# Reading an antibody interface with Arabidopsis POT1C

The surface that this antibody Fv covered on Protection of telomeres protein 1c (POT1C), from Arabidopsis thaliana, was a patch of strands and adjoining loops, where arginines and lysines lay among polar and hydrophobic side chains.

Target sequence: MAKKRDSPKLIKIKDAIKLINQEVSLIGIVLEQREPKQCRNNDWICTLRIIDDTYPSPGLTVNVYSRTLEQLPQIKNHDDMILFTRIKMQTFDSGKRVNAACSRWVSSFALFEGEDLILHADEDTSAVFVWDGTDAPPASILAK

Starting antibody: VH: QLQLQESGPGLVKPSETLSLTCTVSGDSISSSSYYWGWIRQPPGKGLEWIGDIYHSGSTHYNPSLKSRVTISVDTSKNQFSLKLSSVTAADTAVYYCARETTFNEWSSEYWFDYWGQGTLVTVSS VL: SYVLTQPPSVSVAPGQTARITCGGNNIGYYSVHWYQQPPGQAPVVVVSHEEDRPSGIPERFSGSNSGNTATLTISRVEAGDEAVYYCQVWDSSSDHYVFGGGTKLTVL

This is the structural model for those sequences.
Amino acid sequence: MAKKRDSPKLIKIKDAIKLINQEVSLIGIVLEQREPKQCRNNDWICTLRIIDDTYPSPGLTVNVYSRTLEQLPQIKNHDDMILFTRIKMQTFDSGKRVNAACSRWVSSFALFEGEDLILHADEDTSAVFVWDGTDAPPASILAK
Amino acid sequence: QLQLQESGPGLVKPSETLSLTCTVSGDSISSSSYYWGWIRQPPGKGLEWIGDIYHSGSTHYNPSLKSRVTISVDTSKNQFSLKLSSVTAADTAVYYCARETTFNEWSSEYWFDYWGQGTLVTVSS
Amino acid sequence: SYVLTQPPSVSVAPGQTARITCGGNNIGYYSVHWYQQPPGQAPVVVVSHEEDRPSGIPERFSGSNSGNTATLTISRVEAGDEAVYYCQVWDSSSDHYVFGGGTKLTVL
Repeated sequence: MAKKRDSPKLIKIKDAIKLINQEVSLIGIVLEQREPKQCRNNDWICTLRIIDDTYPSPGLTVNVYSRTLEQLPQIKNHDDMILFTRIKMQTFDSGKRVNAACSRWVSSFALFEGEDLILHADEDTSAVFVWDGTDAPPASILAK
Repeated sequence: QLQLQESGPGLVKPSETLSLTCTVSGDSISSSSYYWGWIRQPPGKGLEWIGDIYHSGSTHYNPSLKSRVTISVDTSKNQFSLKLSSVTAADTAVYYCARETTFNEWSSEYWFDYWGQGTLVTVSS
Repeated sequence: SYVLTQPPSVSVAPGQTARITCGGNNIGYYSVHWYQQPPGQAPVVVVSHEEDRPSGIPERFSGSNSGNTATLTISRVEAGDEAVYYCQVWDSSSDHYVFGGGTKLTVL
């Protein structure tokens, strides 16, 4: 069954940072992952810093929320890539800095290993699959 | 510009109720992004969180004070209030109101980004 | 109730680096926030979520948190940094905020 609601088109980080209070989809290289923390409501947060060719410094901070620690992105390798779908661009620090939020209800992510990632965007689906030369990505990363 | 101002009596008798109000200006207390908290500091001692309130009226209280604390919000006046019942000399402290902020509407990780200047409440006969 | 342990005082010379620790069991799983309280003043947040600095806080303030210890690092310490510094977390087991006992930084 075709889904009526489409994901936003992939955009570059330089353009995403201008789209405050909007949901965007983007892909980046994980430059930094901070240790996961438990939140006040017993959800988990991990904080990533991602870059792309248009925004290599300082990078975009993305806060990823999940119900359990195991559902957070499991960054294993230097230069792993992550695709975010429907993350919300927001300001913080009195409007002086921009970050993004990956909700456990609205957003999704897909984590890809290796340097040979190929990105395919399909406007008829809400997800983008990137093949990295291995077998299909683990279903748990794509299932959300 | 956001400002928080504590107000209330500076002297309270033992066994009575300490009552303070925090007036918020420069921002709306009804924002979904914030909790509104009370913290106290006895003279020469450290900070102790008392509790906080969300604009809907939902509260969390420090377990050690919970039986004596009521925090309330009046969104029409852009104010929130603290009542601490059955006070003793141990409740003498500087009382701060503070805003608790977070990264975004989906986050439950908060910190105190703005504090009032504090008001000393002395409990004495 | 969760306990945060801070040294009562730290002394450093101007221009040197101060490190203020906050100890707690598995504090690396908590988001740690740091507040500066100058004498006679209200606290001001200087580091939130371990490592984030609010606008207006100099880059010489930084934080780290791993294992059982969180650390606030102040490089190139100035006389104006003299204050009491508090760490703070949310204790999820009893649903309340916990502050450390505070560390008085003295600049000699």

Antibody residues carry H: for the heavy chain or L: for the light chain, and target residues have no prefix. Numbering is sequential along each chain.

At the start, the target's R40 formed salt bridges with H:D52 and H:E100. The light chain met R34 and K37, while CDR-H3 reached Y65, K88 and Q90. Each round was compared with the parent, meaning the best design up to that point. All structures and effects on binding were computed, and none has been checked by experiment.

## 1. L:S31Y

When L:S31Y was introduced into the parent, predicted binding was essentially unchanged. This CDR-L1 serine had only grazed K37, whereas tyrosine rested against K37 and I45. Nearby, L:H49 lost its hydrogen bond to T47, so gains and losses may have cancelled. The serine stayed.

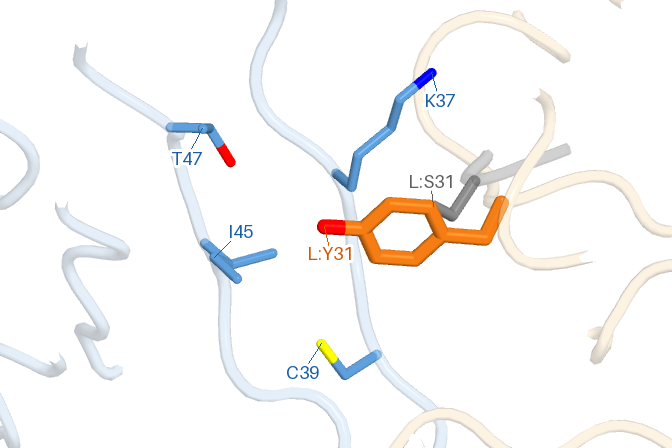
L:S31Y with K37, C39, I45 and T47, showing the old side chain in gray, the new one in orange and target residues in blue. Dashes in these pictures mark polar contacts in a single prediction; only those that persist from model to model count as bonds in the text.

## 2. L:S48H

According to the structural model, L:S48H left binding unaffected. Neither serine nor histidine made lasting contact with the target from this framework position. Some CDR-H3 contacts shifted without net benefit, and the change was set aside.

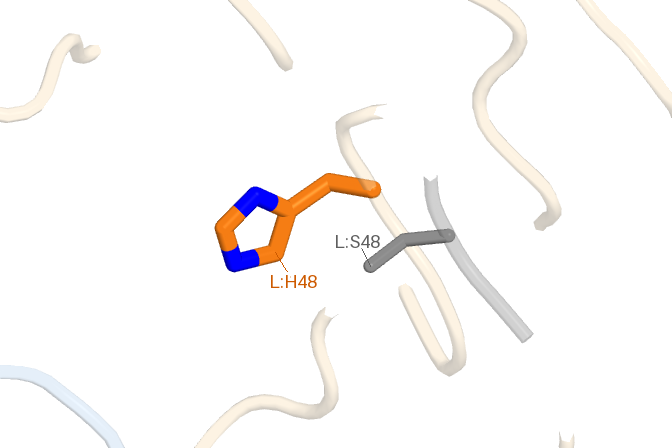
L:S48H, with no target residue near enough to draw.

## 3. L:S48W

With L:S48W in the binder, predicted affinity held. Despite its much greater size, tryptophan engaged the target no more steadily than serine had. Elsewhere, R34 traded its salt bridge with L:D52 for one with L:E50. The starting design remained the parent.

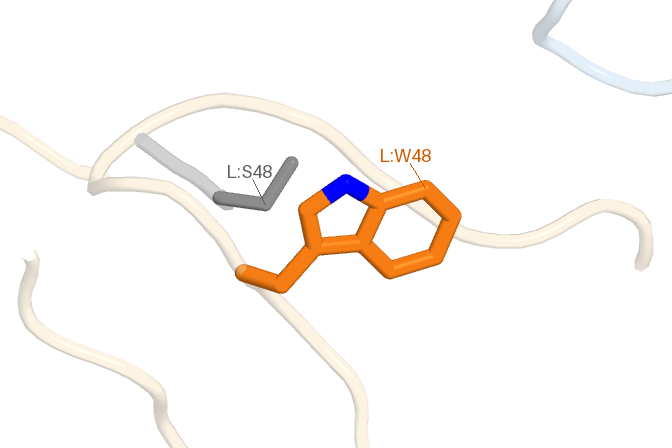
L:S48W, with no target residue within drawing range.

## 4. L:S48Y

Against the parent, L:S48Y was predicted to make a better binder. Where serine had lacked a partner, tyrosine lay against F92 and hydrogen-bonded to R97. L:S55 also moved a hydrogen bond from K96 to D93.

Since histidine and tryptophan had brought no gain, a ring alone was apparently insufficient. Tyrosine probably suited the site because it combined a packing surface with a hydroxyl at its far end. The change was carried forward.

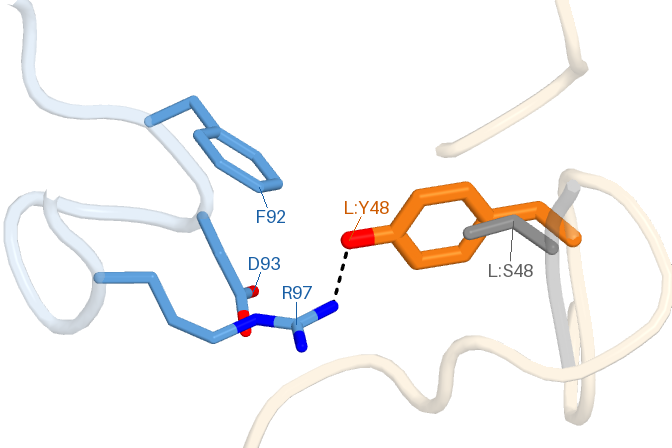
L:S48Y with target residues F92, D93 and R97.

## 5. L:E50Y

The model indicated that L:E50Y left the interface about as strong as before. In the parent, this CDR-L2 glutamate formed a salt bridge with R34 and leaned on K37. Tyrosine kept the K37 contact and exchanged the salt bridge for a hydrogen bond to the E35 backbone. The even trade suggested that a negative charge was dispensable here. The parent was retained.

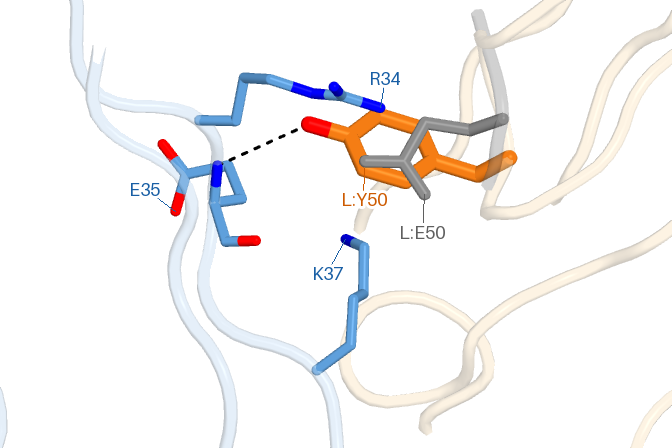
L:E50Y with target residues R34, E35 and K37.

## 6. L:S31W

The takeaway for L:S31W was that predicted binding deteriorated sharply. The parent's serine sat against K37, but the variant could not be placed reliably on the target, so its contacts offered no explanation. Tyrosine had been tolerated here in an earlier parent, and the broader tryptophan ring may have exceeded the available room. The change was dropped.

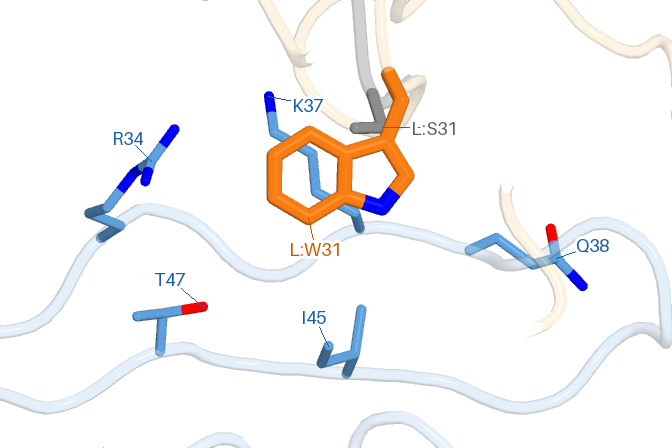
L:S31W with target residues R34, K37, Q38, I45 and T47.

## 7. L:E50K

When L:E50K entered the parent, predicted binding was greatly weakened. Glutamate had contacted R34 and K37, while the lysine variant yielded no trustworthy arrangement of the complex. Losing the acid was an unlikely cause, because tyrosine had been tolerated. More plausibly, the added positive charge repelled those basic target residues. Lysine was not kept.

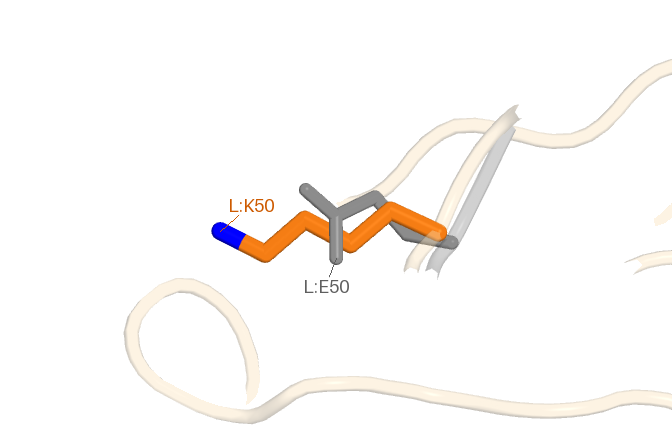
L:E50K with the old binder overlaid on the new pose and no target residue near enough to draw.

## 8. L:E50S

According to the structural model, L:E50S increased binding. Serine gave up the R34 salt bridge and only brushed K37, but other residues gained contacts. L:H49 settled against K37, L:N65 hydrogen-bonded to it, and L:S92 hydrogen-bonded to N42.

A small, neutral side chain may have let its neighbors approach the target, without the bulk of tyrosine or the charge of lysine. L:E50S joined L:S48Y in the parent.

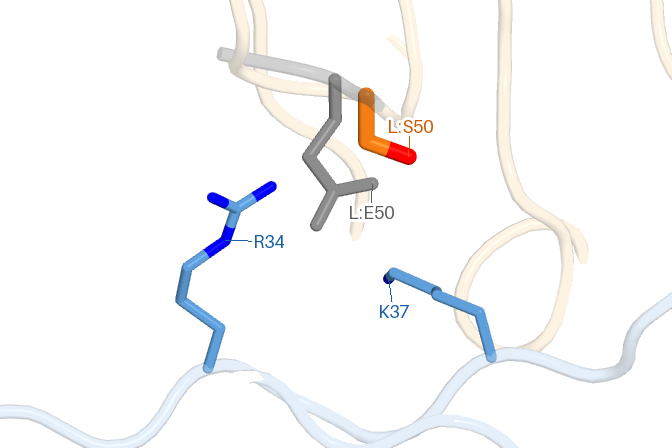
L:E50S with target residues R34 and K37.

## 9. H:D52Q + H:S108Q

With H:D52Q + H:S108Q in the binder, predicted affinity fell. In CDR-H2, neutral H:Q52 made only glancing contact with R40, where aspartate had formed a salt bridge. H:Y35 and H:H60 also lost their hold on that arginine. In CDR-H3, H:Q108 kept the backbone hydrogen bond with R40 and lay against R40 and N41, but lacked serine's hydrogen bond to N41.

Removing a countercharge from R40 was a plausible cost, although either change could have been responsible. Both were discarded.

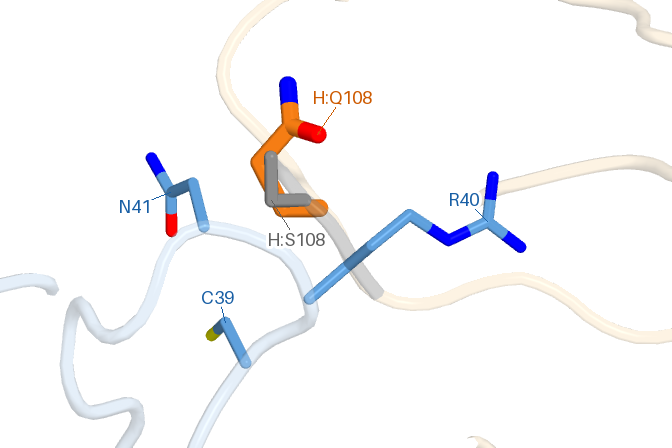
H:S108Q with target residues C39, R40 and N41.

## 10. H:W106G

Against the parent, H:W106G was predicted to give an equally good binder. This CDR-H3 tryptophan had spread across K88, A101, S103, W105 and V106, and glycine kept none of those contacts. Its neighbors may have compensated, as H:F103 reached N63, H:N104 hydrogen-bonded to N99 and the H:E105 backbone bonded to Q90. A broad footprint therefore did not make a side chain indispensable. With no gain from the change, tryptophan stayed.

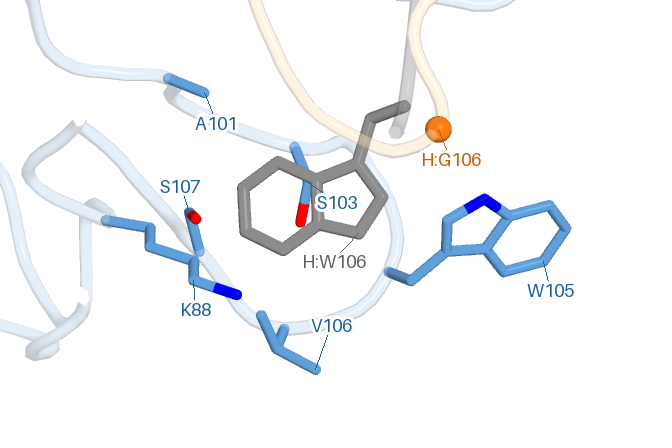
H:W106G with target residues K88, A101, S103, W105, V106 and S107.

## 11. H:D52E + L:H49Y

The model indicated that H:D52E + L:H49Y strengthened the interface. The longer H:E52 preserved the salt bridge with R40, although H:Y35, H:H60 and the H:S108 backbone lost contacts there. In CDR-L2, L:Y49 retained histidine's backbone hydrogen bond to R34, its hydrogen bond to T47 and its packing against K37 and I45, and now also rested on R34.

Aromatic rings pair well with arginine side chains, which may have helped, but neither change was tested alone. Both were carried forward.

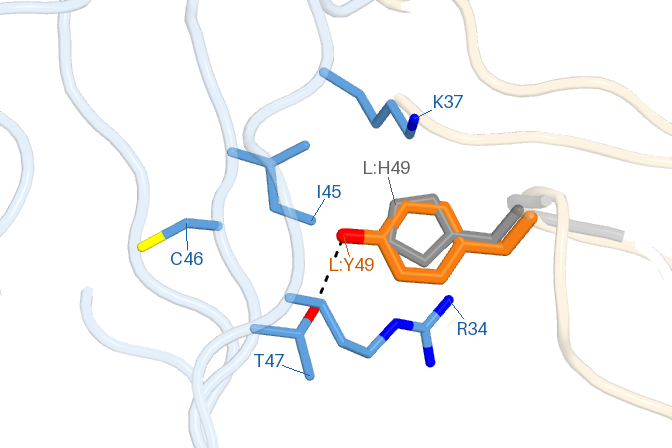
L:H49Y with target residues R34, K37, I45, C46 and T47.

## 12. H:E105Y + L:S92T

For H:E105Y + L:S92T, the upshot was that predicted binding held steady. In CDR-H3, tyrosine surrendered glutamate's salt bridge with K88 and merely skimmed Q90. In CDR-L3, threonine kept serine's hydrogen bond to N42 and, being larger by a methyl group, added contact with R40. The effects may have offset each other, or both may have been small. The parent was kept.

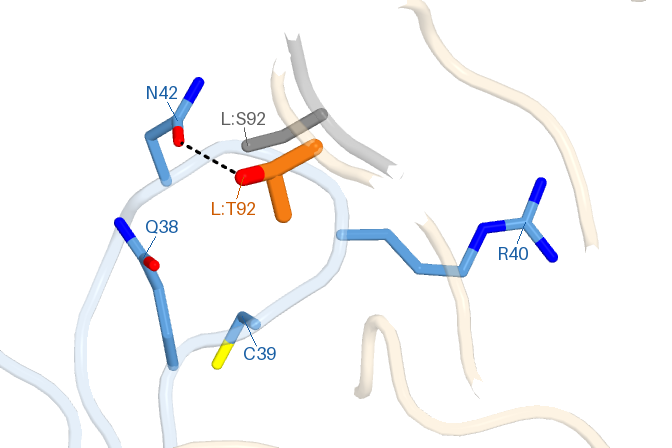
L:S92T with target residues Q38, C39, R40 and N42.

## 13. L:D52E

When L:D52E was introduced into the parent, predicted binding weakened. This CDR-L2 aspartate had formed a salt bridge with R34, and glutamate bridged both R34 and R97. The contacts thus did not account for the decline. Holding a longer, more flexible side chain in place might have cost more than the added bridge returned. Aspartate was retained.

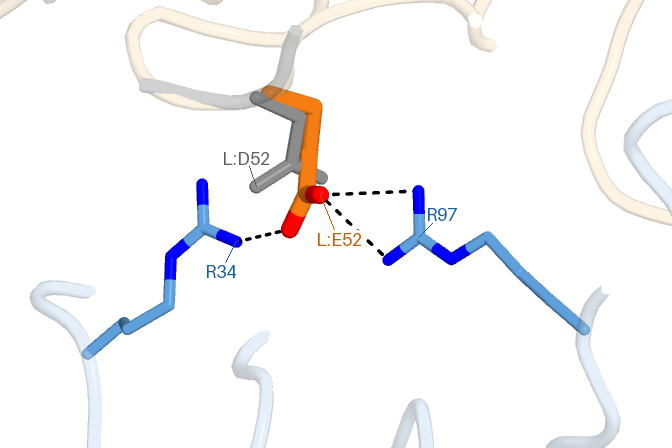
L:D52E with target residues R34 and R97.

## 14. H:S108Q + L:G28Y

According to the structural model, H:S108Q + L:G28Y decreased binding. H:Q108 gained packing and a backbone hydrogen bond with R40, but again lost the hydrogen bond to N41. In CDR-L1, L:Y28 kept glycine's backbone bond to K37 and added nothing through its ring. Hydrogen bonds from L:Y48 to R97 and from L:N65 to K37 also disappeared.

H:S108Q had now appeared in two unfavorable pairs, which made it suspect without isolating its effect. Neither change was adopted.

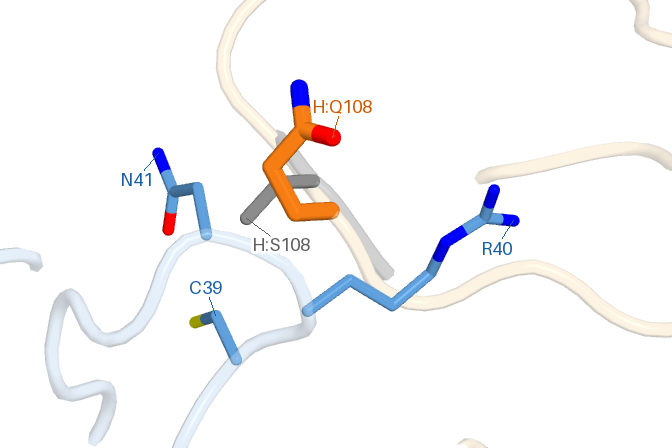
H:S108Q alongside target residues C39, R40 and N41.

## The resulting design

The best design came from round 11 and carried H:D52E + L:S48Y + L:H49Y + L:E50S. It was predicted to bind far better than the start, and its interface was modeled with confidence.

Final antibody: VH: QLQLQESGPGLVKPSETLSLTCTVSGDSISSSSYYWGWIRQPPGKGLEWIGEIYHSGSTHYNPSLKSRVTISVDTSKNQFSLKLSSVTAADTAVYYCARETTFNEWSSEYWFDYWGQGTLVTVSS VL: SYVLTQPPSVSVAPGQTARITCGGNNIGYYSVHWYQQPPGQAPVVVVYYSEDRPSGIPERFSGSNSGNTATLTISRVEAGDEAVYYCQVWDSSSDHYVFGGGTKLTVL

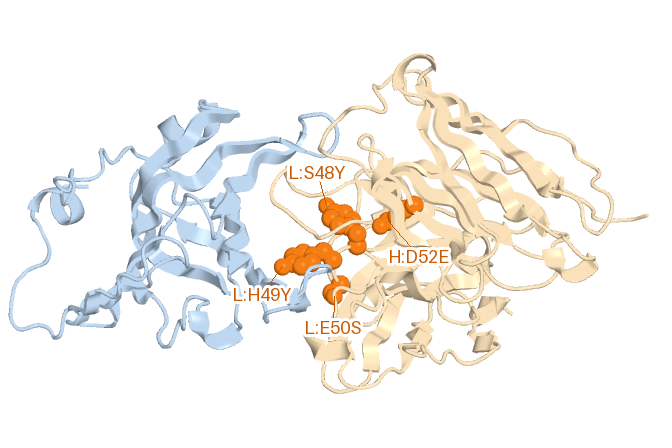
The final complex, with the target in pale blue, the binder in pale orange and side chains that differ from the start as orange spheres.

## What POT1C asked of a binder

The predictions favored surrounding R40 with acids at H:52 and H:100 and the aromatic side chains of H:Y110, L:W90 and L:Y97. On the light chain, they favored tyrosine at L:48, facing F92 and R97, and a small, neutral serine at L:50. The preferred design also met R34 with a short aspartate at L:52 and laid tyrosine at L:49 across R34, K37 and I45, though that tyrosine was assessed only together with H:E52. The large side chain at H:106 appeared dispensable.

The predictions argued most strongly against lysine at L:50, beside the basic patch, and tryptophan at L:31. They also disfavored lengthening the acid at L:52 and, on paired evidence alone, glutamine at H:52 or H:108 and tyrosine at L:28. Suitable charge and shape were better guides to predicted binding than added contacts alone.